User: The target is YbgC, an acyl-CoA thioester hydrolase from Alphaproteobacteria. Its sequence is: MTHRLPIRVYYEDTDMAGIVYYANYLKFIERGRTEFVRELGVDQRQLKEDEGIVFAVRHVDADYLGSAKFDDMLSVETTIETITGVRLVFRQDVRRDGDLLFTALVTIVAINEAGAPARLPANIRRKLH

The starting binder is this nanobody: EVQLVESGGGVVQPGGSLRLSCAASGFTLSSYAMYWYRQAAGIERELIASINKWGRIEYADSVKGRFTISRDNSENTMYLQMNSLRAEDTGLYYCVKVETRIFGSFLVEKVWGQGTLVTVSS

Predicted complex (target, then binder):
């Protein structure tokens, strides 16, 4: 299952070269992960309030393959690469008109208030099967 | 110096097979996204197959099921196995390395080989 989030590039996303500043791809894919997790039925604010659990990015491995410019329409595409009981790896691609501009493997862990590993929410854990 | 040398092109009948090779020097092939492009006369270059640094492979719909990309890290060589060739597969085939420099603004550059010609004809 691939979640897709459209993102328009604005001037604030670009640098002096007129292209999307490299770090802003990480912001785009964060929005994609947030919306994907929401569609899976996870309310992150409620999860923190009720269980003291938040998601943390442990690792990002990325490859920058093309440039985006002001007013481009991008598609942030998010797929679950692997799931365990406590660890989730997303594959996240950013495309413009099907052309792959950026690809990343993003490792997420759930942590409790003490900063220790916690079990992923049941909505996400069901994807193990 | 980064170099890409394609080989294995030739003349083949429809339905035939060819195996293209891309020998890489000056870099470790498996550390980069690598692409096969082709260009028929009068047409823009077409991305037909890719393999990324984690080994994930993608194909254009036009070749899916007929072509197989692979690499041999010990030989620093990428391959394209082309089966069930058709007249529309005729063209110049390039291997391509994607290189990105990241510091502030970044540039994405494609390093191209010289190409190897594939002709599919009766």
């Amino acid at each position: 299952m691939t979640h897709r989030l459209p993102i328009r590039v604005y001037y604030e996303d670009t640098d002096m070269a007129g292209i999307v500043y490299y770090a802003n791809y990480l912001k785009f894919i964060e929005r994609g992960r947030t919306e994907f997790v929401r569609e899976l039925g996870v309310d992150q604010r409620q999860l923190k309030e009720d269980e003291g659990i938040v998601f943390a990015v442990r690792h990002v491995d990325a490859d920058y393959l093309g440039s985006a410019k002001f007013d481009d329409m991008l598609s942030v595409e998010t797929t679950i690469e692997t799931i365990t009981g406590v660890r989730l790896v997303f594959r996240q691609d950013v495309r413009r008109d099907g052309d792959l501009l950026f690809t990343a493997l993003v490792t997420i862990v759930a942590i409790n208030e003490a900063g220790a590993p916690a079990r992923l929410p049941a909505n996400i854990r069901r994807k193990l099967h | 110096e980064v170099q890409l040398v394609e080989s294995g092109g030739g003349v083949v009948q429809p339905g035939g097979s060819l195996r293209l090779s891309c020998a890489a020097s000056g870099f470790t092939l498996s550390s980069y996204a690598m692409y096969w492009y082709r260009q028929a006369a009068g047409i823009e270059r077409e991305l037909i197959a890719s393999i990324n640094k984690w080994g994930r492979i993608e194909y254009a719909d036009s070749v899916k099921g007929r072509f197989t990309i692979s690499r041999d890290n010990s030989e620093n060589t990428m391959y394209l196995q082309m089966n069930s060739l058709r007249a529309e597969d005729t063209g110049l085939y390039y291997c391509v390395k994607v290189e990105t420099r990241i510091f502030g603004s970044f540039l994405v550059e494609k390093v191209w080989g010289q190409g190897t010609l594939v002709t599919v004809s009766s």

Where does it sit?

Expert: The site spans the target's strand at Asp61 to Tyr64, neighbouring strands and loops, and the helical Tyr22 and Tyr25. The binder's CDR2 faces the largely charged strand surface, while CDR3 reaches the tyrosines. All structures and outcomes here are predictions, with nothing measured. Numbering is sequential along each chain rather than by an antibody scheme.

User: Call the best design so far the template. How does the mutant Tyr35Ser/Arg56Glu/Thr100Leu compare with it?

Expert: It ranks far lower and cannot be placed reliably. Glu56 in CDR2 might suit the target's Arg91 better than arginine does, but Leu100 lacks the hydroxyl of Thr100, a CDR3 residue that hydrogen-bonds to the backbone of target Tyr64. Ser35 also removes a CDR1 ring that grazes target Leu65.

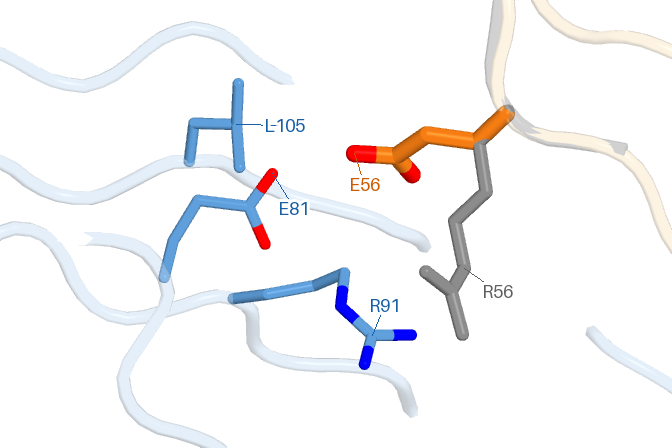
Arg56Glu is laid onto the template's pose near target Glu81, Arg91 and Leu105, with the old side chain gray, the new orange and target residues blue. The close-ups each come from a single predicted structure, whose polar contacts are dashed; only those that persist from model to model count as bonds in the text.

User: What about Trp54Arg/Gly104Ile/Val108Tyr?

Expert: This ranks much lower, with no dependable pose. Trp54 in CDR2 hydrogen-bonds to target Asp61 and covers Thr103, Ala104 and Leu105, a surface that arginine may fit poorly. In CDR3, Ile104 adds bulk near target Tyr22, as does Tyr108 where valine meets target Leu65 and Gly66.

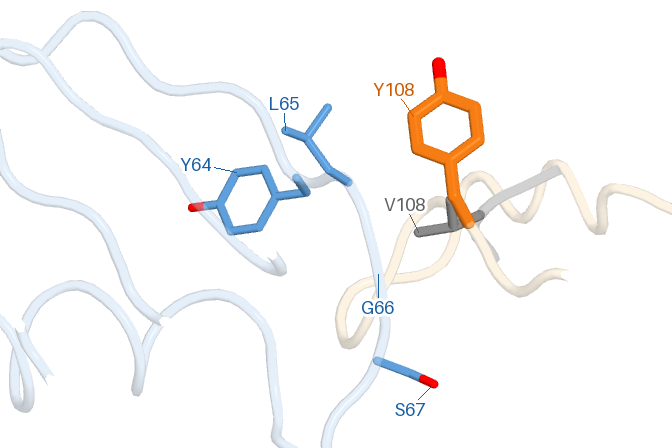
Val108Tyr is shown beside target Tyr64, Leu65, Gly66 and Ser67.

User: And Val98Leu/Gly104Thr/Ser105Tyr?

Expert: It falls far below the template, and its placement is uncertain. Each mutation enlarges a CDR3 residue: Val98 rests on target Leu65, Gly104 skims target Tyr21 and Tyr22, and Ser105 hydrogen-bonds to target Asp15. Crowding is a plausible cause.

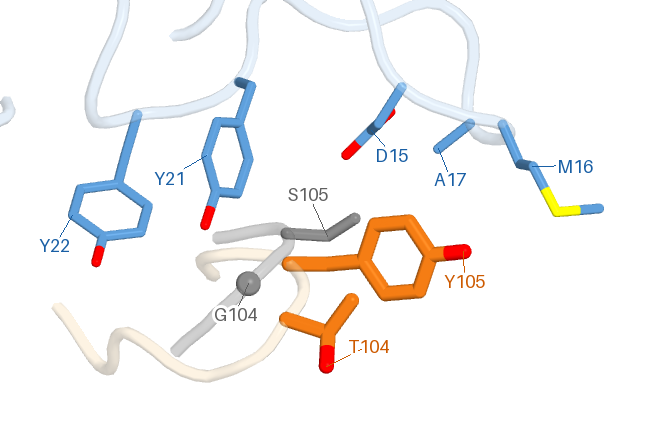
Ser105Tyr and Gly104Thr appear near target Asp15, Tyr21 and Tyr22.

User: How does Tyr35Thr/Arg56Leu/Ile102Val fare?

Expert: It ranks far lower, without a trustworthy pose. Leu56 removes a positive charge beside target Arg91, Thr35 loses the ring near target Leu65, and Val102 shortens a CDR3 side chain lying against target Tyr22 and Tyr64. Their effects cannot be separated.

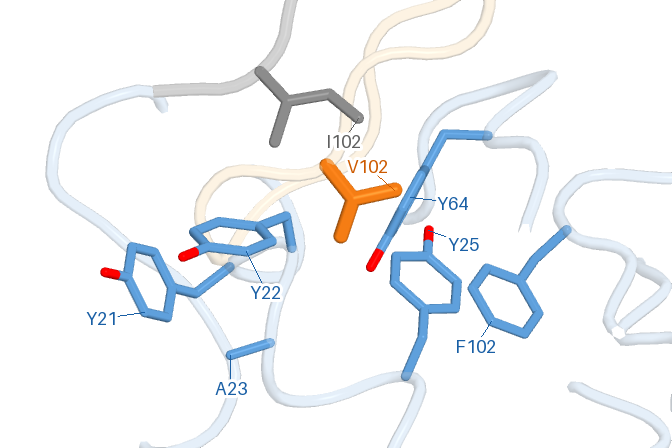
Ile102Val is overlaid on the template's pose by target Tyr22, Tyr25 and Tyr64.

User: What happens with Tyr35Leu/Thr100Val/Phe106Val?

Expert: The ranking drops steeply, and no clear pose emerges. Phe106 in CDR3 nestles among target Ile19, Tyr22, Tyr25 and Tyr64, a space that valine probably cannot fill. Val100 keeps threonine's shape without its hydroxyl, and Leu35 gives up another ring.

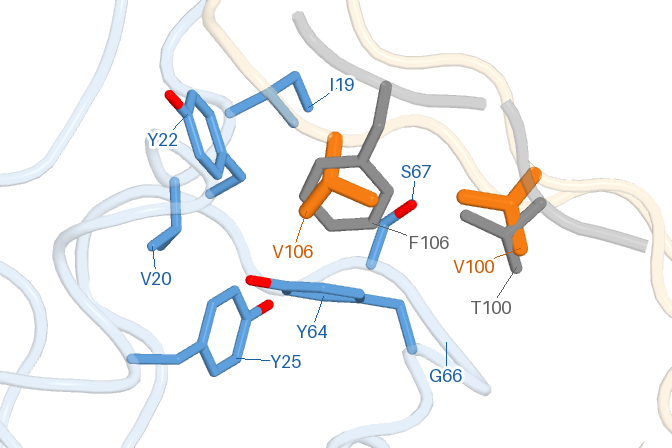
Phe106Val and Thr100Val are drawn with target Ile19, Tyr22, Tyr25 and Tyr64.

User: And with Trp54His/Thr100Arg/Phe106His?

Expert: That ranks far lower and has no reliable placement. Histidine is smaller and more polar than either ring it replaces, so it may cover the target's nonpolar patches less well. Arg100 puts a long, charged chain where threonine fits against target Tyr64.

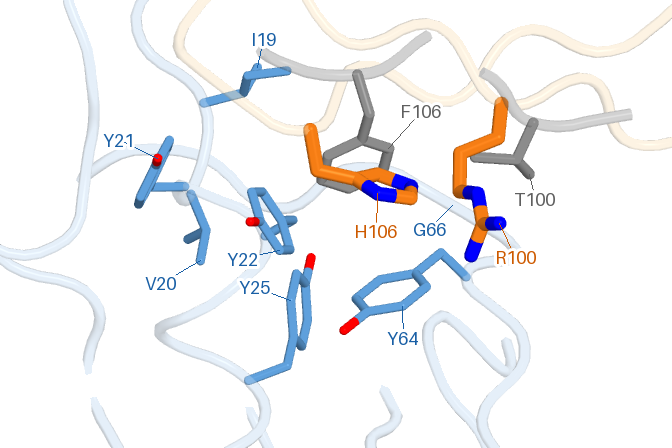
Phe106His and Thr100Arg appear among target Ile19, Tyr22, Tyr25 and Tyr64.

User: What does Glu99Asp/Ile102Trp/Phe103Gly do?

Expert: It ranks higher and becomes the template. Trp102 lies against target Tyr22 and Tyr64, as isoleucine does, while binder positions 99 and 103 make no lasting contact before or after. The contacts leave the gain unexplained, though glycine might let CDR3 bend more comfortably.

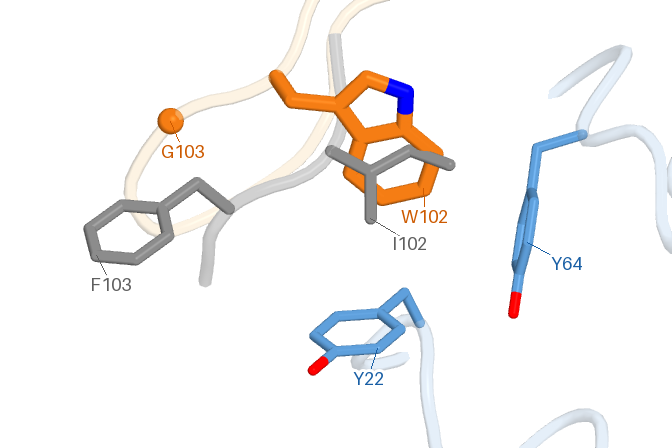
Ile102Trp and Phe103Gly are shown with target Tyr22 and Tyr64.

User: How about Val98Ala/Trp102Val/Phe106His?

Expert: It ranks far below the new template, with its pose unresolved. The binder's side chains shrink against target Leu65 at position 98 and against the target's tyrosines at 102 and 106, which probably strips away too much nonpolar contact.

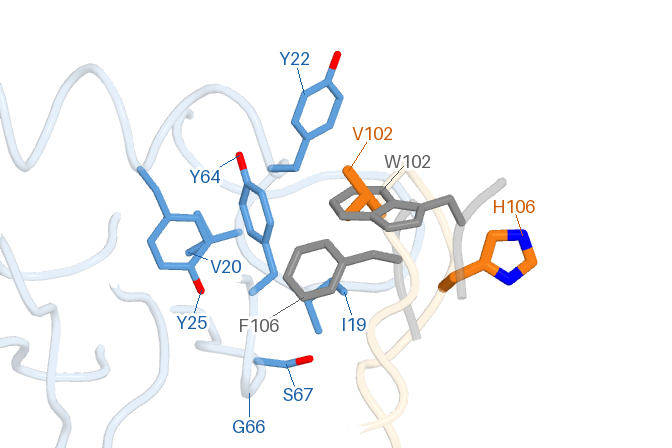
Phe106His and Trp102Val appear near target Ile19, Tyr22, Tyr25 and Tyr64.

User: Where does Ala33Val/Lys53Arg/Trp102Ile land?

Expert: Higher, so these mutations are carried forward. In CDR1, Val33 settles against target Asp63 and Leu65, which alanine only brushes. In CDR2, Arg53 forms salt bridges with both target Asp61 and Asp63, whereas lysine bridges only to Asp61 and hydrogen-bonds to the Ala62 backbone. Arginine's broad charged group seems suited to the paired acids. The restored Ile102 still meets target Tyr22 and Tyr64, and Phe106 gains contact with target Gly66. No single mutation can take the credit.

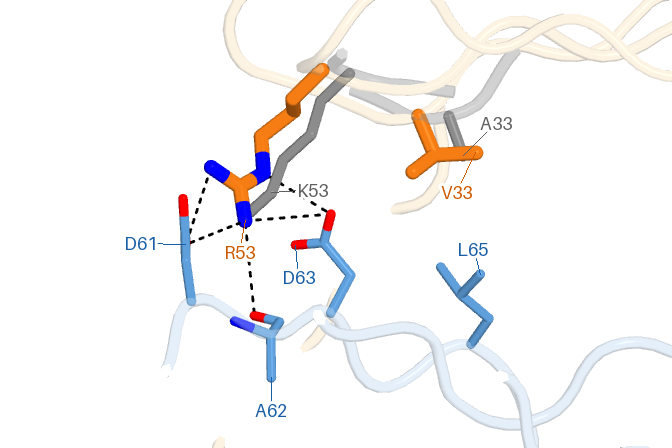
Lys53Arg and Ala33Val are drawn with target Asp61, Ala62, Asp63 and Leu65.

User: And Ile57Thr/Leu107Ile?

Expert: This mutant ranks higher and takes over as template. Neither position 57 in CDR2 nor 107 in CDR3 touches the target consistently, before or after, so any explanation, such as a shift in loop shape, is conjecture.

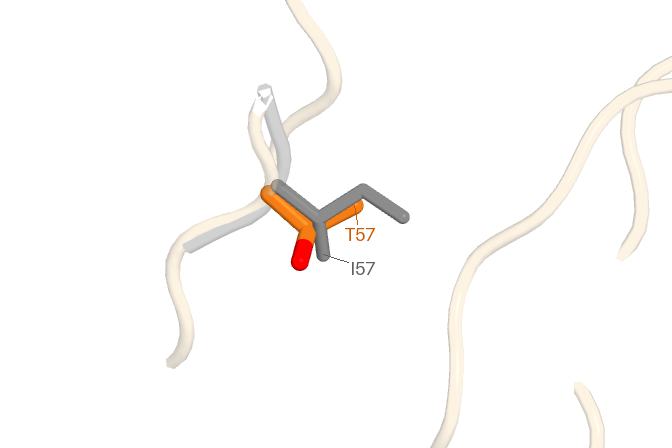
Ile57Thr is shown with no target residue close enough to draw.

User: What comes of Asn52Tyr/Thr100Met/Phe106Trp?

Expert: A much lower ranking, despite new contacts. Tyr52 in CDR2 reaches target Leu100, Trp106 hydrogen-bonds to the backbone of target Val20, and Arg56 pairs with target Asp93 while nearing the positive Arg95. However, Met100 loses threonine's bond to the backbone of target Tyr64, and Ile102 slips off that tyrosine. These losses may outweigh the additions.

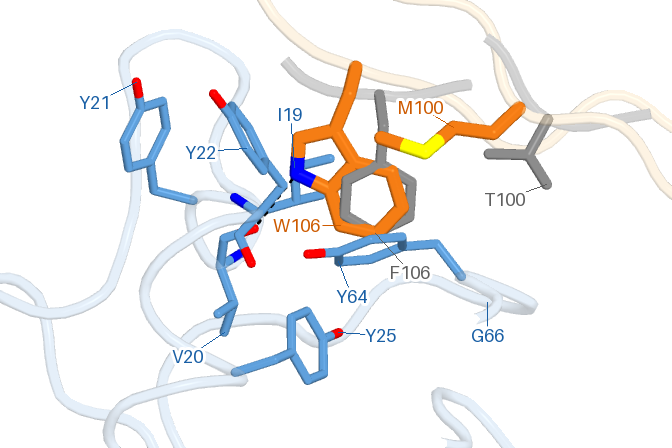
Phe106Trp and Thr100Met appear beside target Val20, Tyr22, Tyr25 and Tyr64.

User: How does Gly103Gln/Ser105Gly/Phe106Met compare?

Expert: It ranks lower. Gly105 gives up serine's hydrogen bond to target Asp15. Met106 keeps target Tyr22, Tyr64 and Ser67 but loses Ile19, Tyr25 and Gly66, suggesting that a flexible chain fills this pocket less fully than a ring. Gln103 finds no stable partner.

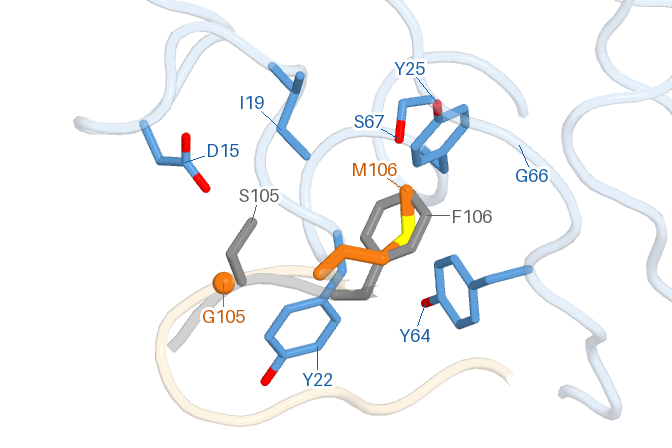
Phe106Met and Ser105Gly are shown with target Asp15, Ile19, Tyr22 and Tyr64.

User: What about Arg53Lys/Arg56Ser/Gly103Phe?

Expert: The mutant ranks far lower. Lys53 keeps both salt bridges, Ser56 only grazes target Arg91 where arginine leans on it, and Phe103 makes no persistent contact. Thr100 also stops resting against target Tyr64. These modest changes explain little of so large a drop.

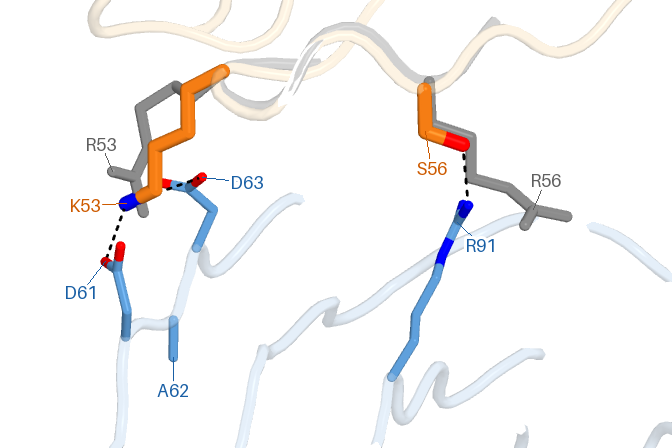
Arg53Lys and Arg56Ser appear with target Asp61, Asp63 and Arg91.

User: And Ile102Leu/Phe106Ile?

Expert: It comes out far lower. Leu102 keeps the same tyrosine partners. Ile106 still meets the target's tyrosines but loses Ile19 and Gly66. New backbone hydrogen bonds, from Ile106 to target Ser67 and from Gly104 to target Tyr22, do not rescue it. Shape seems to matter here as well as hydrophobicity.

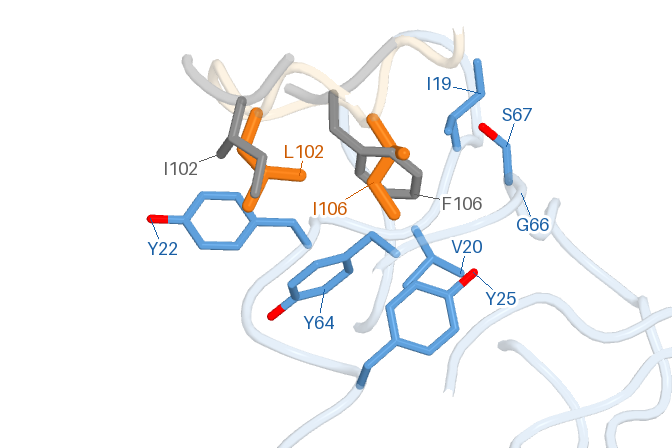
Phe106Ile and Ile102Leu are drawn among target Ile19, Tyr22, Tyr64 and Ser67.

User: How does Arg56Tyr/Ser105Tyr/Phe106Asn rank?

Expert: Much lower. Tyr56 hydrogen-bonds to target Glu81 and lies against Arg91 without charge repulsion. But Tyr105 loses the bond to target Asp15, and the small, polar Asn106 retains only target Tyr22 and Tyr64, probably leaving the pocket underfilled.

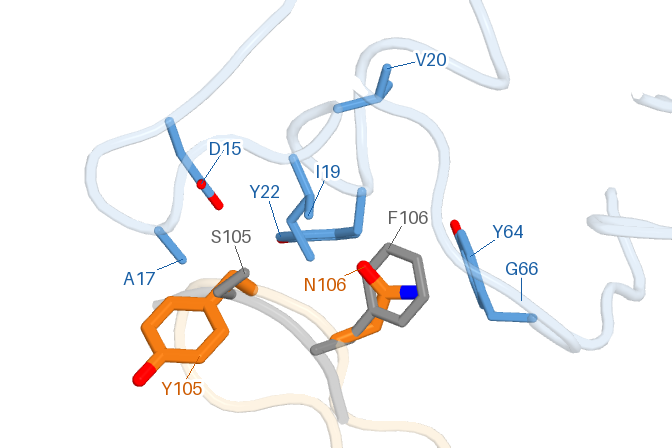
Phe106Asn and Ser105Tyr appear near target Asp15, Ala17, Tyr22 and Tyr64.

User: What does Tyr35Met/Trp54Ser give?

Expert: It ranks far below the template. Met35 sits more closely against target Leu65, but Ser54 keeps none of tryptophan's contacts, and neighbouring Arg53 loses both salt bridges. The binder's Tyr37, Leu47 and Asn52 now meet target Asp99, Leu100 and Asp63, respectively. This suggests that the binder shifts without tryptophan to anchor CDR2.

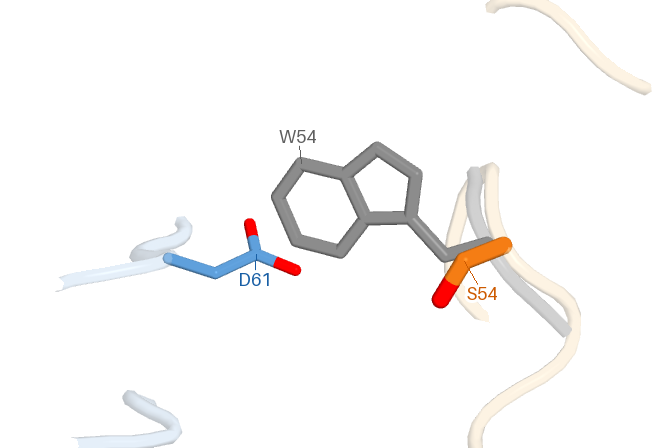
Trp54Ser is shown near target Asp61, with the old binder laid onto the new pose.

User: And Arg53Asn/Trp54Val?

Expert: Far lower, with no convincing pose. Neutral Asn53 cannot form salt bridges with target Asp61 and Asp63. Val54 lacks tryptophan's hydrogen-bond donor and the broad face that covers target Thr103 to Leu105.

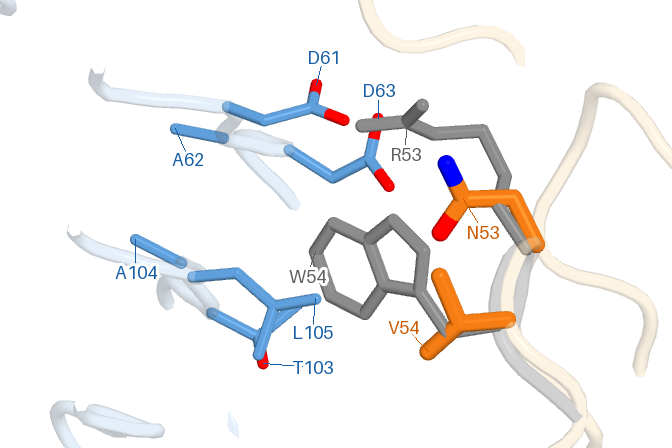
Trp54Val and Arg53Asn are laid onto the template's pose by target Asp61, Asp63, Thr103 and Leu105.

User: How about Val33Ile/Phe106Trp?

Expert: It ranks much lower and cannot be positioned with confidence. Both mutations enlarge residues already in contact, Val33 against target Asp63 and Leu65, and Phe106 in the tyrosine-lined pocket. Either could overfill its space.

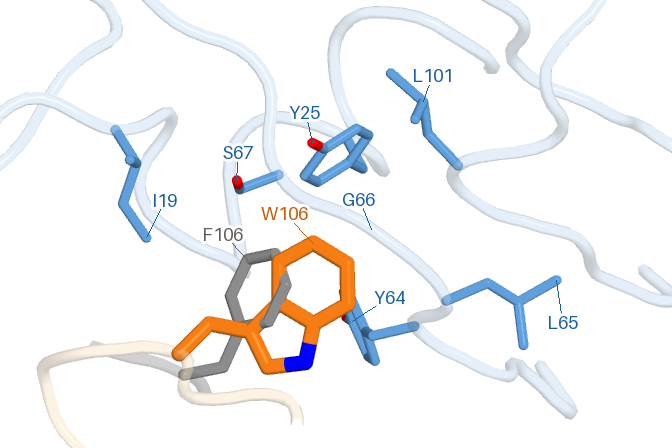
Phe106Trp appears among target Ile19, Tyr25, Tyr64 and Ser67.

User: Which design ranks highest overall?

Expert: The template carrying Ala33Val/Lys53Arg/Ile57Thr/Glu99Asp/Phe103Gly/Leu107Ile. It ranks far higher than the start, and its predicted interface is moderately confident. Its sequence is: EVQLVESGGGVVQPGGSLRLSCAASGFTLSSYVMYWYRQAAGIERELIASINRWGRTEYADSVKGRFTISRDNSENTMYLQMNSLRAEDTGLYYCVKVDTRIGGSFIVEKVWGQGTLVTVSS

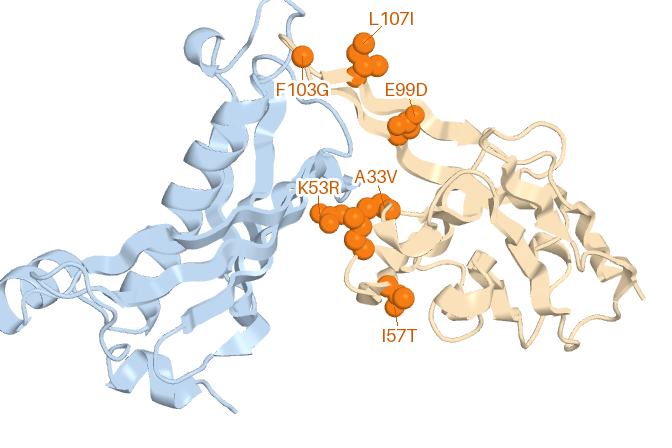
The final complex shows the target in pale blue, the binder in pale orange and side chains that differ from the start as orange spheres.

User: So what does this target want from a binder?

Expert: The predictions favor two anchoring regions. On the strands, they favor a positive residue at binder position 53 facing target Asp61 and Asp63, arginine in the best design, with Trp54 supplying a broad ring and a hydrogen bond. Nearby, the binder's Glu58 pairs with target Arg95, and compact valines at 33, 98 and 108 surround target Leu65.

At the target's tyrosines, they favor Phe106 filling the pocket, with a sizeable nonpolar residue at 102, either isoleucine or tryptophan. Small hydroxyl-bearing residues complete the fit, Thr100 bonding to the backbone of target Tyr64 and Ser105 to target Asp15.

The predictions argue against replacing Trp54, Thr100 or Phe106, and against adding bulk at binder positions 104 and 105. Even mutants that remove Arg56's apparent charge conflict with target Arg91 rank lower. Because the mutations always come in groups, each of these preferences remains an inference.